Student: An arginine on one helix of the target, a PIN domain-containing protein from the TACK group, stands out at the site where the starting minibinder sits.

The target is: MYLFDASAVVNILKRGRASALYQGAVLDLTVYEAFNAVWKELYLLRRIDIDTAHSYVKALSRVFDVLPTFTVRGVESEVLKLAGELGVAFYDGSYVYTAASRGLTLVTDDKG

The starting binder is: RRRRSSGSGSSSDEDEELKEKITRLLAEMFILWARQNGVSLAEAQSLGRKLAARLRRMNLQEVEAVWPAGDFAKIARELQ

What surrounds that arginine?

Tutor: It is target Arg62, touched by binder Arg24, Leu25 and Glu28. Further along the binder's first helix, Met29 and Leu32 meet target Leu13, while Trp67 on the third helix lies against target Leu21, Tyr22 and Val66. All the structures and binding outcomes we discuss are computed, and none is measured.

Student: What happens in the first trial, with L32D and E64M?

Tutor: The variant ranks far below the start, which remains the current lead. Binder Leu32 rests against target Leu13, Ser55 and Tyr56, whereas Glu64 on the third helix only grazes target Tyr22. No reliable pose emerges afterward. Burying a charged aspartate is the likelier problem, though the two swaps are not separated.

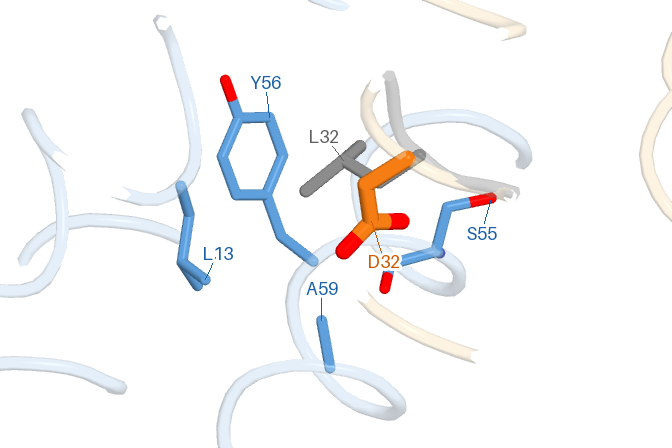
L32D is overlaid on the earlier pose, with the old side chain gray, the new one orange, and target Leu13, Ser55, Tyr56 and Ala59 blue. Each close-up shows one of several predicted models, with close polar atoms joined by dashes; only those that persist from model to model count as bonds in the text.

Student: And I22K with L25D?

Tutor: The calculation strongly disfavors them and cannot place the binder with confidence. Both sit on the first helix, where Ile22 brushes target Val66 and Leu25 nestles against target Arg62, Val63 and Val66. Despite the nearby arginine, the valines probably make this a poor setting for aspartate.

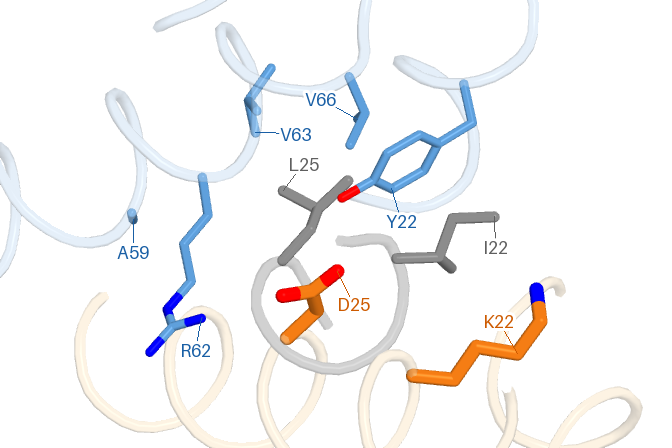
L25D and I22K are shown with target Tyr22, Arg62, Val63 and Val66.

Student: How do R24L and Q36N fare?

Tutor: They score above the start and become the current lead. Binder Leu24 keeps the contact with target Arg62, plausibly without the repulsion between two arginines. Further along the first helix, the shorter Asn36 retains the hydrogen bond to target Tyr56 but gives up target Lys14. Binder Leu32 gains target Ala59, and binder Met29 loses target Leu21. Neither swap can be credited alone.

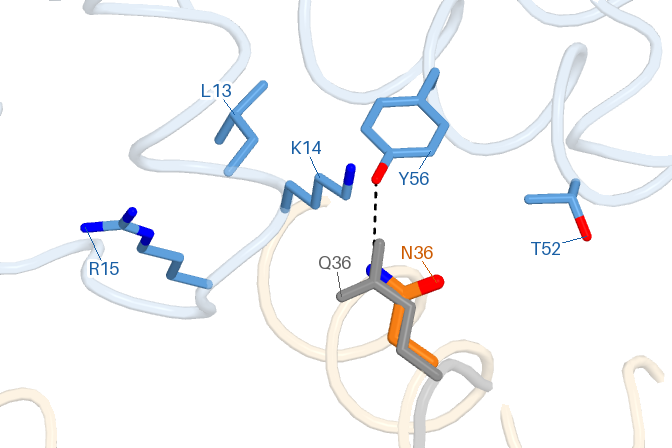
Q36N is shown near target Lys14, Thr52 and Tyr56.

Student: What about E28R and L32V?

Tutor: That pair ranks far lower, and no dependable pose remains. In the current lead, Glu28 on the first helix lies along target Lys58, Ala59 and Arg62, so an arginine would face positive charges like its own. Valine at binder position 32 may also be too short to reach target Leu13.

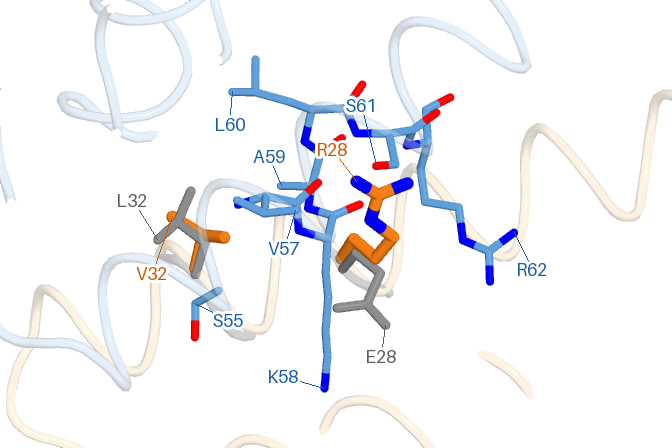
L32V and E28R are overlaid on the earlier pose beside target Ser55, Lys58, Ala59 and Arg62.

Student: Where do L25R and W67L land?

Tutor: Far below the current lead, again without a credible pose. Binder Trp67 spreads across target Leu21, Tyr22, Val66 and Leu67 and hydrogen bonds to the backbone of target Ala18. Leucine covers less surface, and its side chain cannot make that bond. Arginine at binder position 25 would bring a charge beside the target's valines and Arg62, so either swap could be responsible.

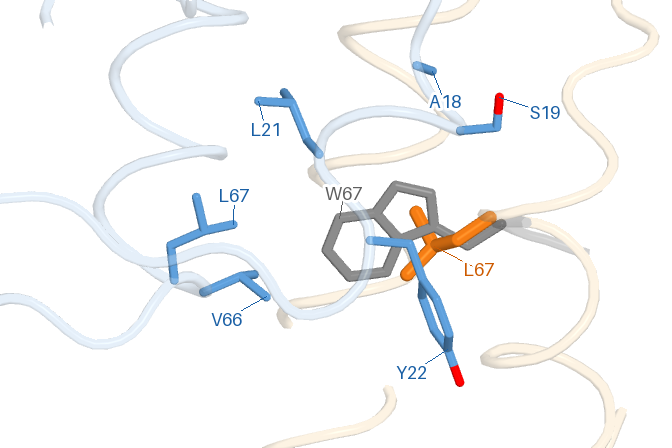
W67L is overlaid on the earlier pose among target Ala18, Leu21, Tyr22, Val66 and Leu67.

Student: What does the trial of L32W and L41D give?

Tutor: It scores far below the current lead, with no trustworthy placement. Tryptophan may be too bulky for the space binder Leu32 fills among target Leu13, Ser55, Tyr56 and Ala59. Meanwhile Leu41, on the binder's second helix, touches target Asp51, which could repel another aspartate.

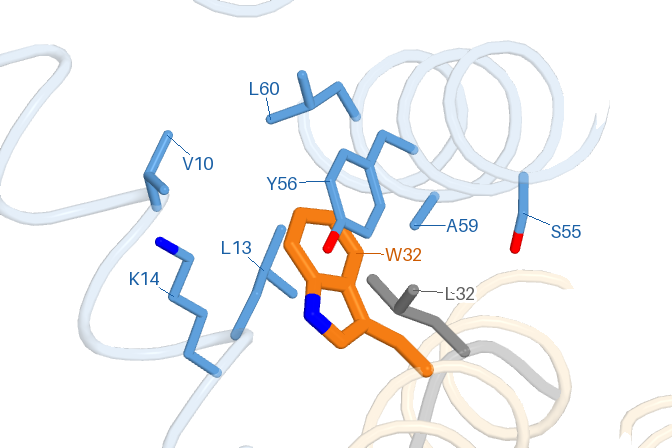
L32W is shown with target Leu13, Ser55, Tyr56 and Ala59.

Student: How does the calculation treat K21Q and F72Y?

Tutor: It disfavors them heavily. On the binder's first helix, Gln21 skims target Asp65 and Val66 just as lysine does. On the fourth, Tyr72 keeps phenylalanine's contact with target Ala18 and adds target Gly16. These contacts don't explain the drop. Losing a positive charge near target Asp65, or partly burying a hydroxyl, is only a guess.

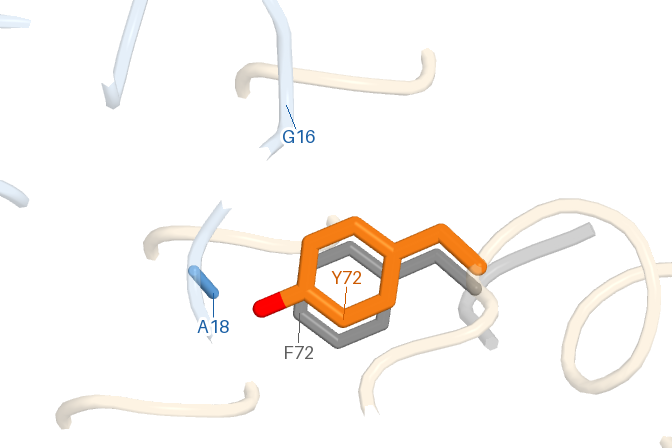
F72Y is shown beside target Gly16 and Ala18.

Student: What comes of E28D and R35M?

Tutor: The modelled interface improves, and both swaps enter the current lead. The shorter binder Asp28 gives up target Ala59, stays against target Lys58 and forms a salt bridge with target Arg62. Two turns along, Met35 settles onto target Asp51 and Thr52, which the arginine only skirts. Binder Met29, Trp67 and Phe72 pick up target Leu21, Ala18 and Gly16 respectively, while binder Leu32 loses target Ala59. The benefit could come from either swap or from this wider adjustment.

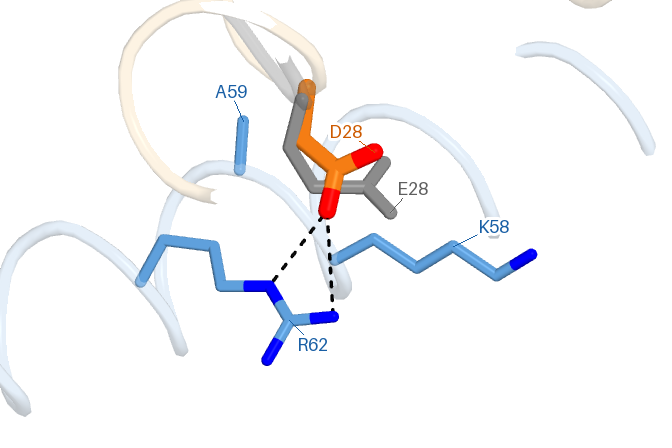
E28D is shown with target Lys58, Ala59 and Arg62.

Student: And L26D together with N36D?

Tutor: They rank much lower, and the pose shifts. Binder Leu26 on the first helix hardly reaches target Ala18, whereas Asp26 hydrogen bonds to its backbone and forms a salt bridge with target Arg17. But binder Asp36 loses the hydrogen bond to target Tyr56. Among other rearrangements, binder Leu25 trades target Val66 for Ala18, and binder Met29 trades target Leu21 for Arg17. The new polar contacts apparently cannot pay for what is disturbed.

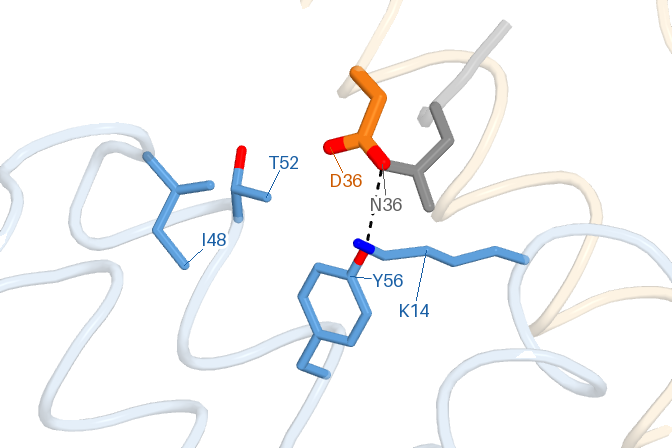
N36D is shown near target Lys14, Thr52 and Tyr56.

Student: What is the result of L24F and M29Q?

Tutor: The modelled interface deteriorates sharply, leaving no convincing pose. Binder Met29 occupies a nonpolar patch made of target Leu13, Ala18 and Leu21. Glutamine is similar in length, but its amide is costly to bury. That seems the likelier cause, although replacing binder Leu24 with a larger ring against target Arg62 may contribute.

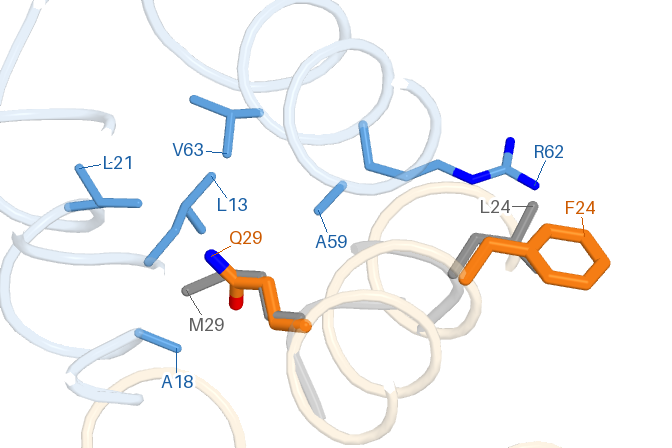
M29Q and L24F are shown with target Leu13, Ala18, Leu21 and Arg62.

Student: How about D28E and M35L?

Tutor: They rank about level with the current lead, which stays. Binder Glu28 regains target Ala59 but loses the salt bridge to target Arg62. Binder Leu35 has only glancing contact with target Asp51, Thr52 and Ser55, and binder Met29 leaves target Leu21. This suggests that neither the salt bridge nor methionine at position 35 is essential.

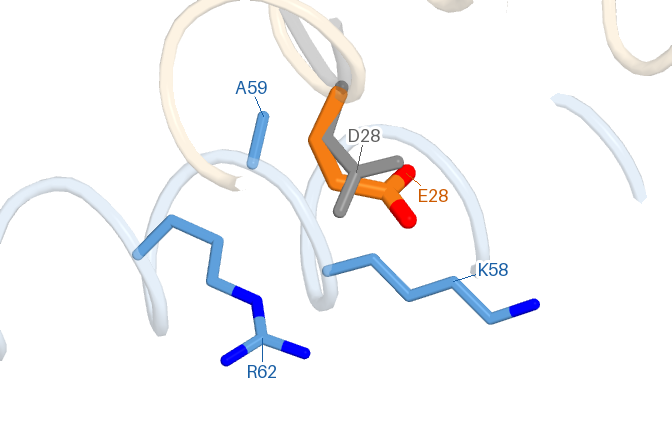
D28E is shown beside target Lys58, Ala59 and Arg62.

Student: What do L18R and P68K do?

Tutor: The calculation favors them, and this variant becomes the current lead. On the binder's first helix, Leu18 has no lasting target contact, and Arg18 just reaches target Val66. On the third, Lys68 rests on target Tyr22 as proline does, and binder Glu64 gains a hydrogen bond to that tyrosine. Removing proline may let the helix settle better, but the swaps are not tested apart.

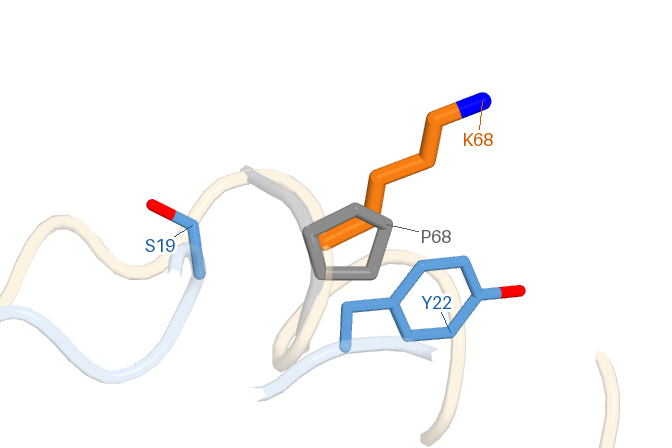
P68K is shown with target Ser19 and Tyr22.

Student: Where does I22L with D28H rank?

Tutor: About the same, so neither is kept. Binder Leu22 makes fuller contact with target Val66 than isoleucine does. Binder His28 lies along target Lys58, Ala59 and Arg62 without the salt bridge, and binder Met29 loses target Leu21. Position 28 therefore seems not to require a negative charge.

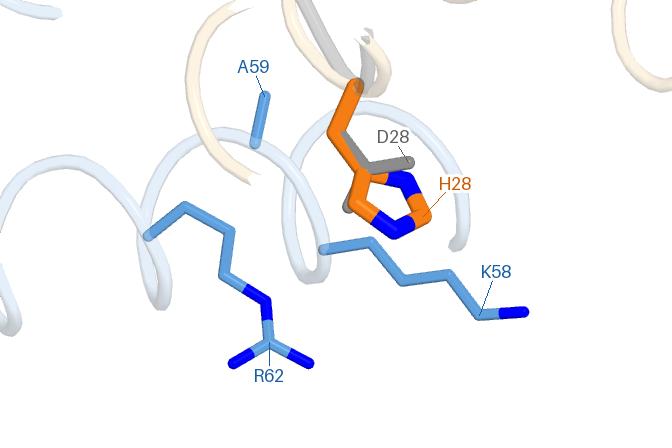
D28H is shown against target Lys58, Ala59 and Arg62.

Student: And L32V paired with W33E?

Tutor: That scores below the current lead. Binder Val32 still touches target Ser55 and Tyr56 but no longer target Leu13, which fits the idea that valine is too short. Its neighbor Glu33 keeps tryptophan's contact with target Gly16. Binder Asp28 gains target Ala59, but binder Glu64 loses its bond to target Tyr22 and binder Phe72 leaves target Gly16. The loss of the large ring at position 33 may share the blame.

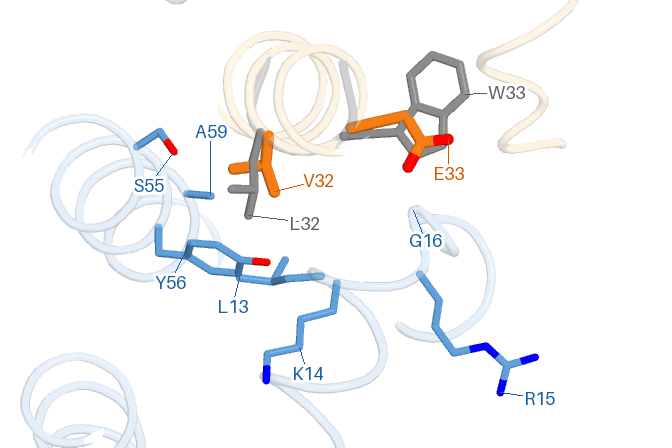
L32V and W33E are shown with target Leu13, Gly16, Ser55 and Tyr56.

Student: What follows from I22Y and L41H?

Tutor: The ranking is essentially unchanged, and the current lead stands. Binder Tyr22 leans on target Val66 more than isoleucine does, and binder His41 meets target Asp51 as leucine does. Binder Met29 again loses target Leu21. Both swapped positions appear to have room for a ring, with no net gain.

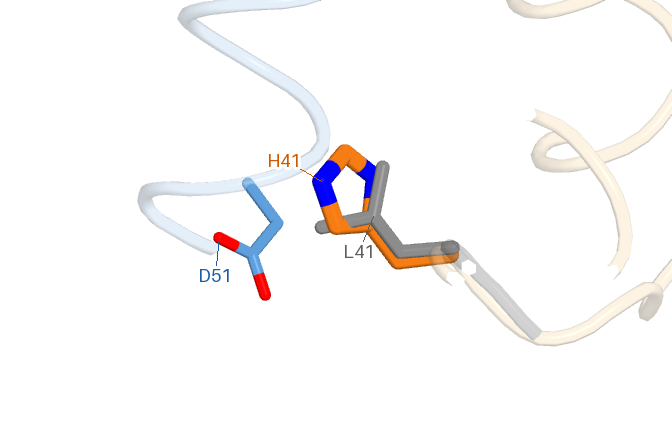
L41H is shown next to target Asp51.

Student: How do I22L and A69D compare?

Tutor: They score on a par with the current lead and are not carried forward. Binder Leu22 again closes on target Val66 while binder Met29 lets go of target Leu21, so those changes may offset each other. Position 69 on the binder's third helix only brushes target Ser19, as alanine or aspartate, and is probably exposed enough to accept a charge.

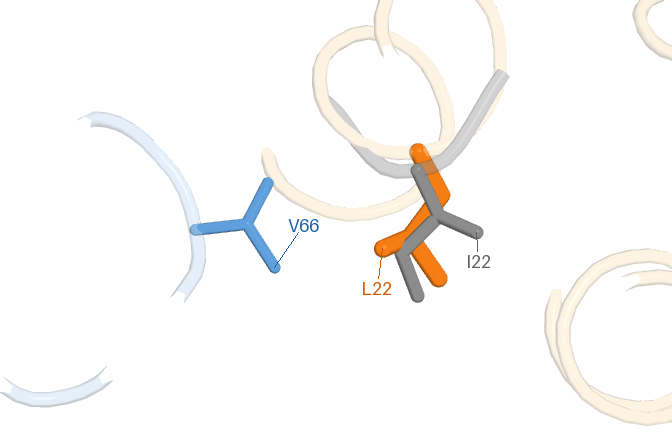
I22L is shown with target Val66.

Student: What about N36Q and K68M?

Tutor: The calculation has no clear preference, so the current lead is retained. The longer binder Gln36 keeps the hydrogen bond to target Tyr56, and also touches target Lys14 and bonds to its backbone. Binder Met68 takes over lysine's contact with target Tyr22, and binder Glu64 now rests against that residue too. Extra contacts need not enhance predicted affinity.

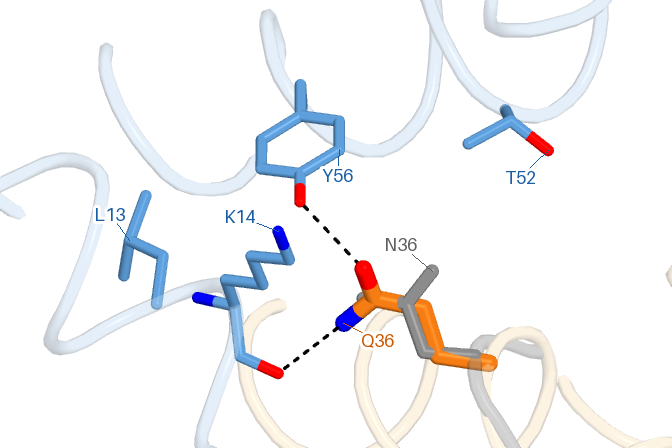
N36Q is shown near target Leu13, Lys14, Thr52 and Tyr56.

Student: Which design ranks highest overall?

Tutor: The one carrying L18R, R24L, E28D, R35M, Q36N and P68K. It ranks far above the start, and its interface is predicted with confidence.

Its sequence is: RRRRSSGSGSSSDEDEERKEKITLLLADMFILWAMNNGVSLAEAQSLGRKLAARLRRMNLQEVEAVWKAGDFAKIARELQ

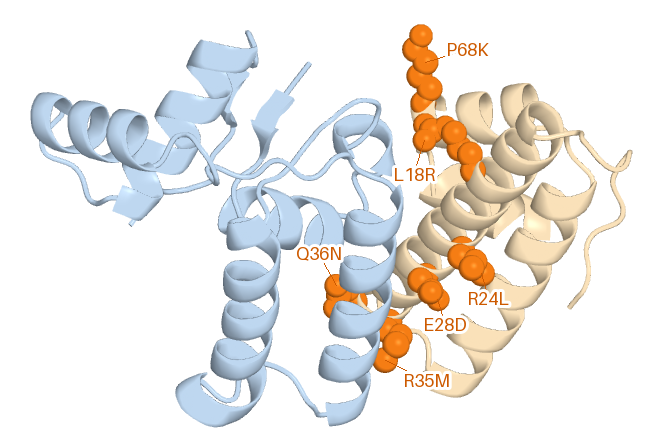
The whole final complex is shown with the target pale blue, the binder pale orange, and the side chains that differ from the start as orange spheres.

Student: So what does this target want from a binder?

Tutor: The predictions favor a nonpolar stripe on the binder's first helix: Leu25 against target Val63 and Val66, Met29 against target Leu13 and Ala18, and a leucine-sized residue at 32 between target Leu13 and Tyr56. They also favor keeping binder Trp67 across the patch around target Tyr22, Phe72 by target Ala18, and an amide at 36 to hydrogen bond with target Tyr56.

The edges look more forgiving. Binder position 28 accepts aspartate, glutamate or histidine beside target Arg62. The higher-ranked designs have nonpolar residues in place of arginine at 24 and 35, and lysine or methionine in place of proline at 68.

Because every swap comes paired with another, these preferences are inferences. With that caution, the predictions argue against charged or polar residues in the stripe, valine or tryptophan at 32, a smaller residue at 67, aspartate at 36, and like charges facing target Arg62 or Asp51.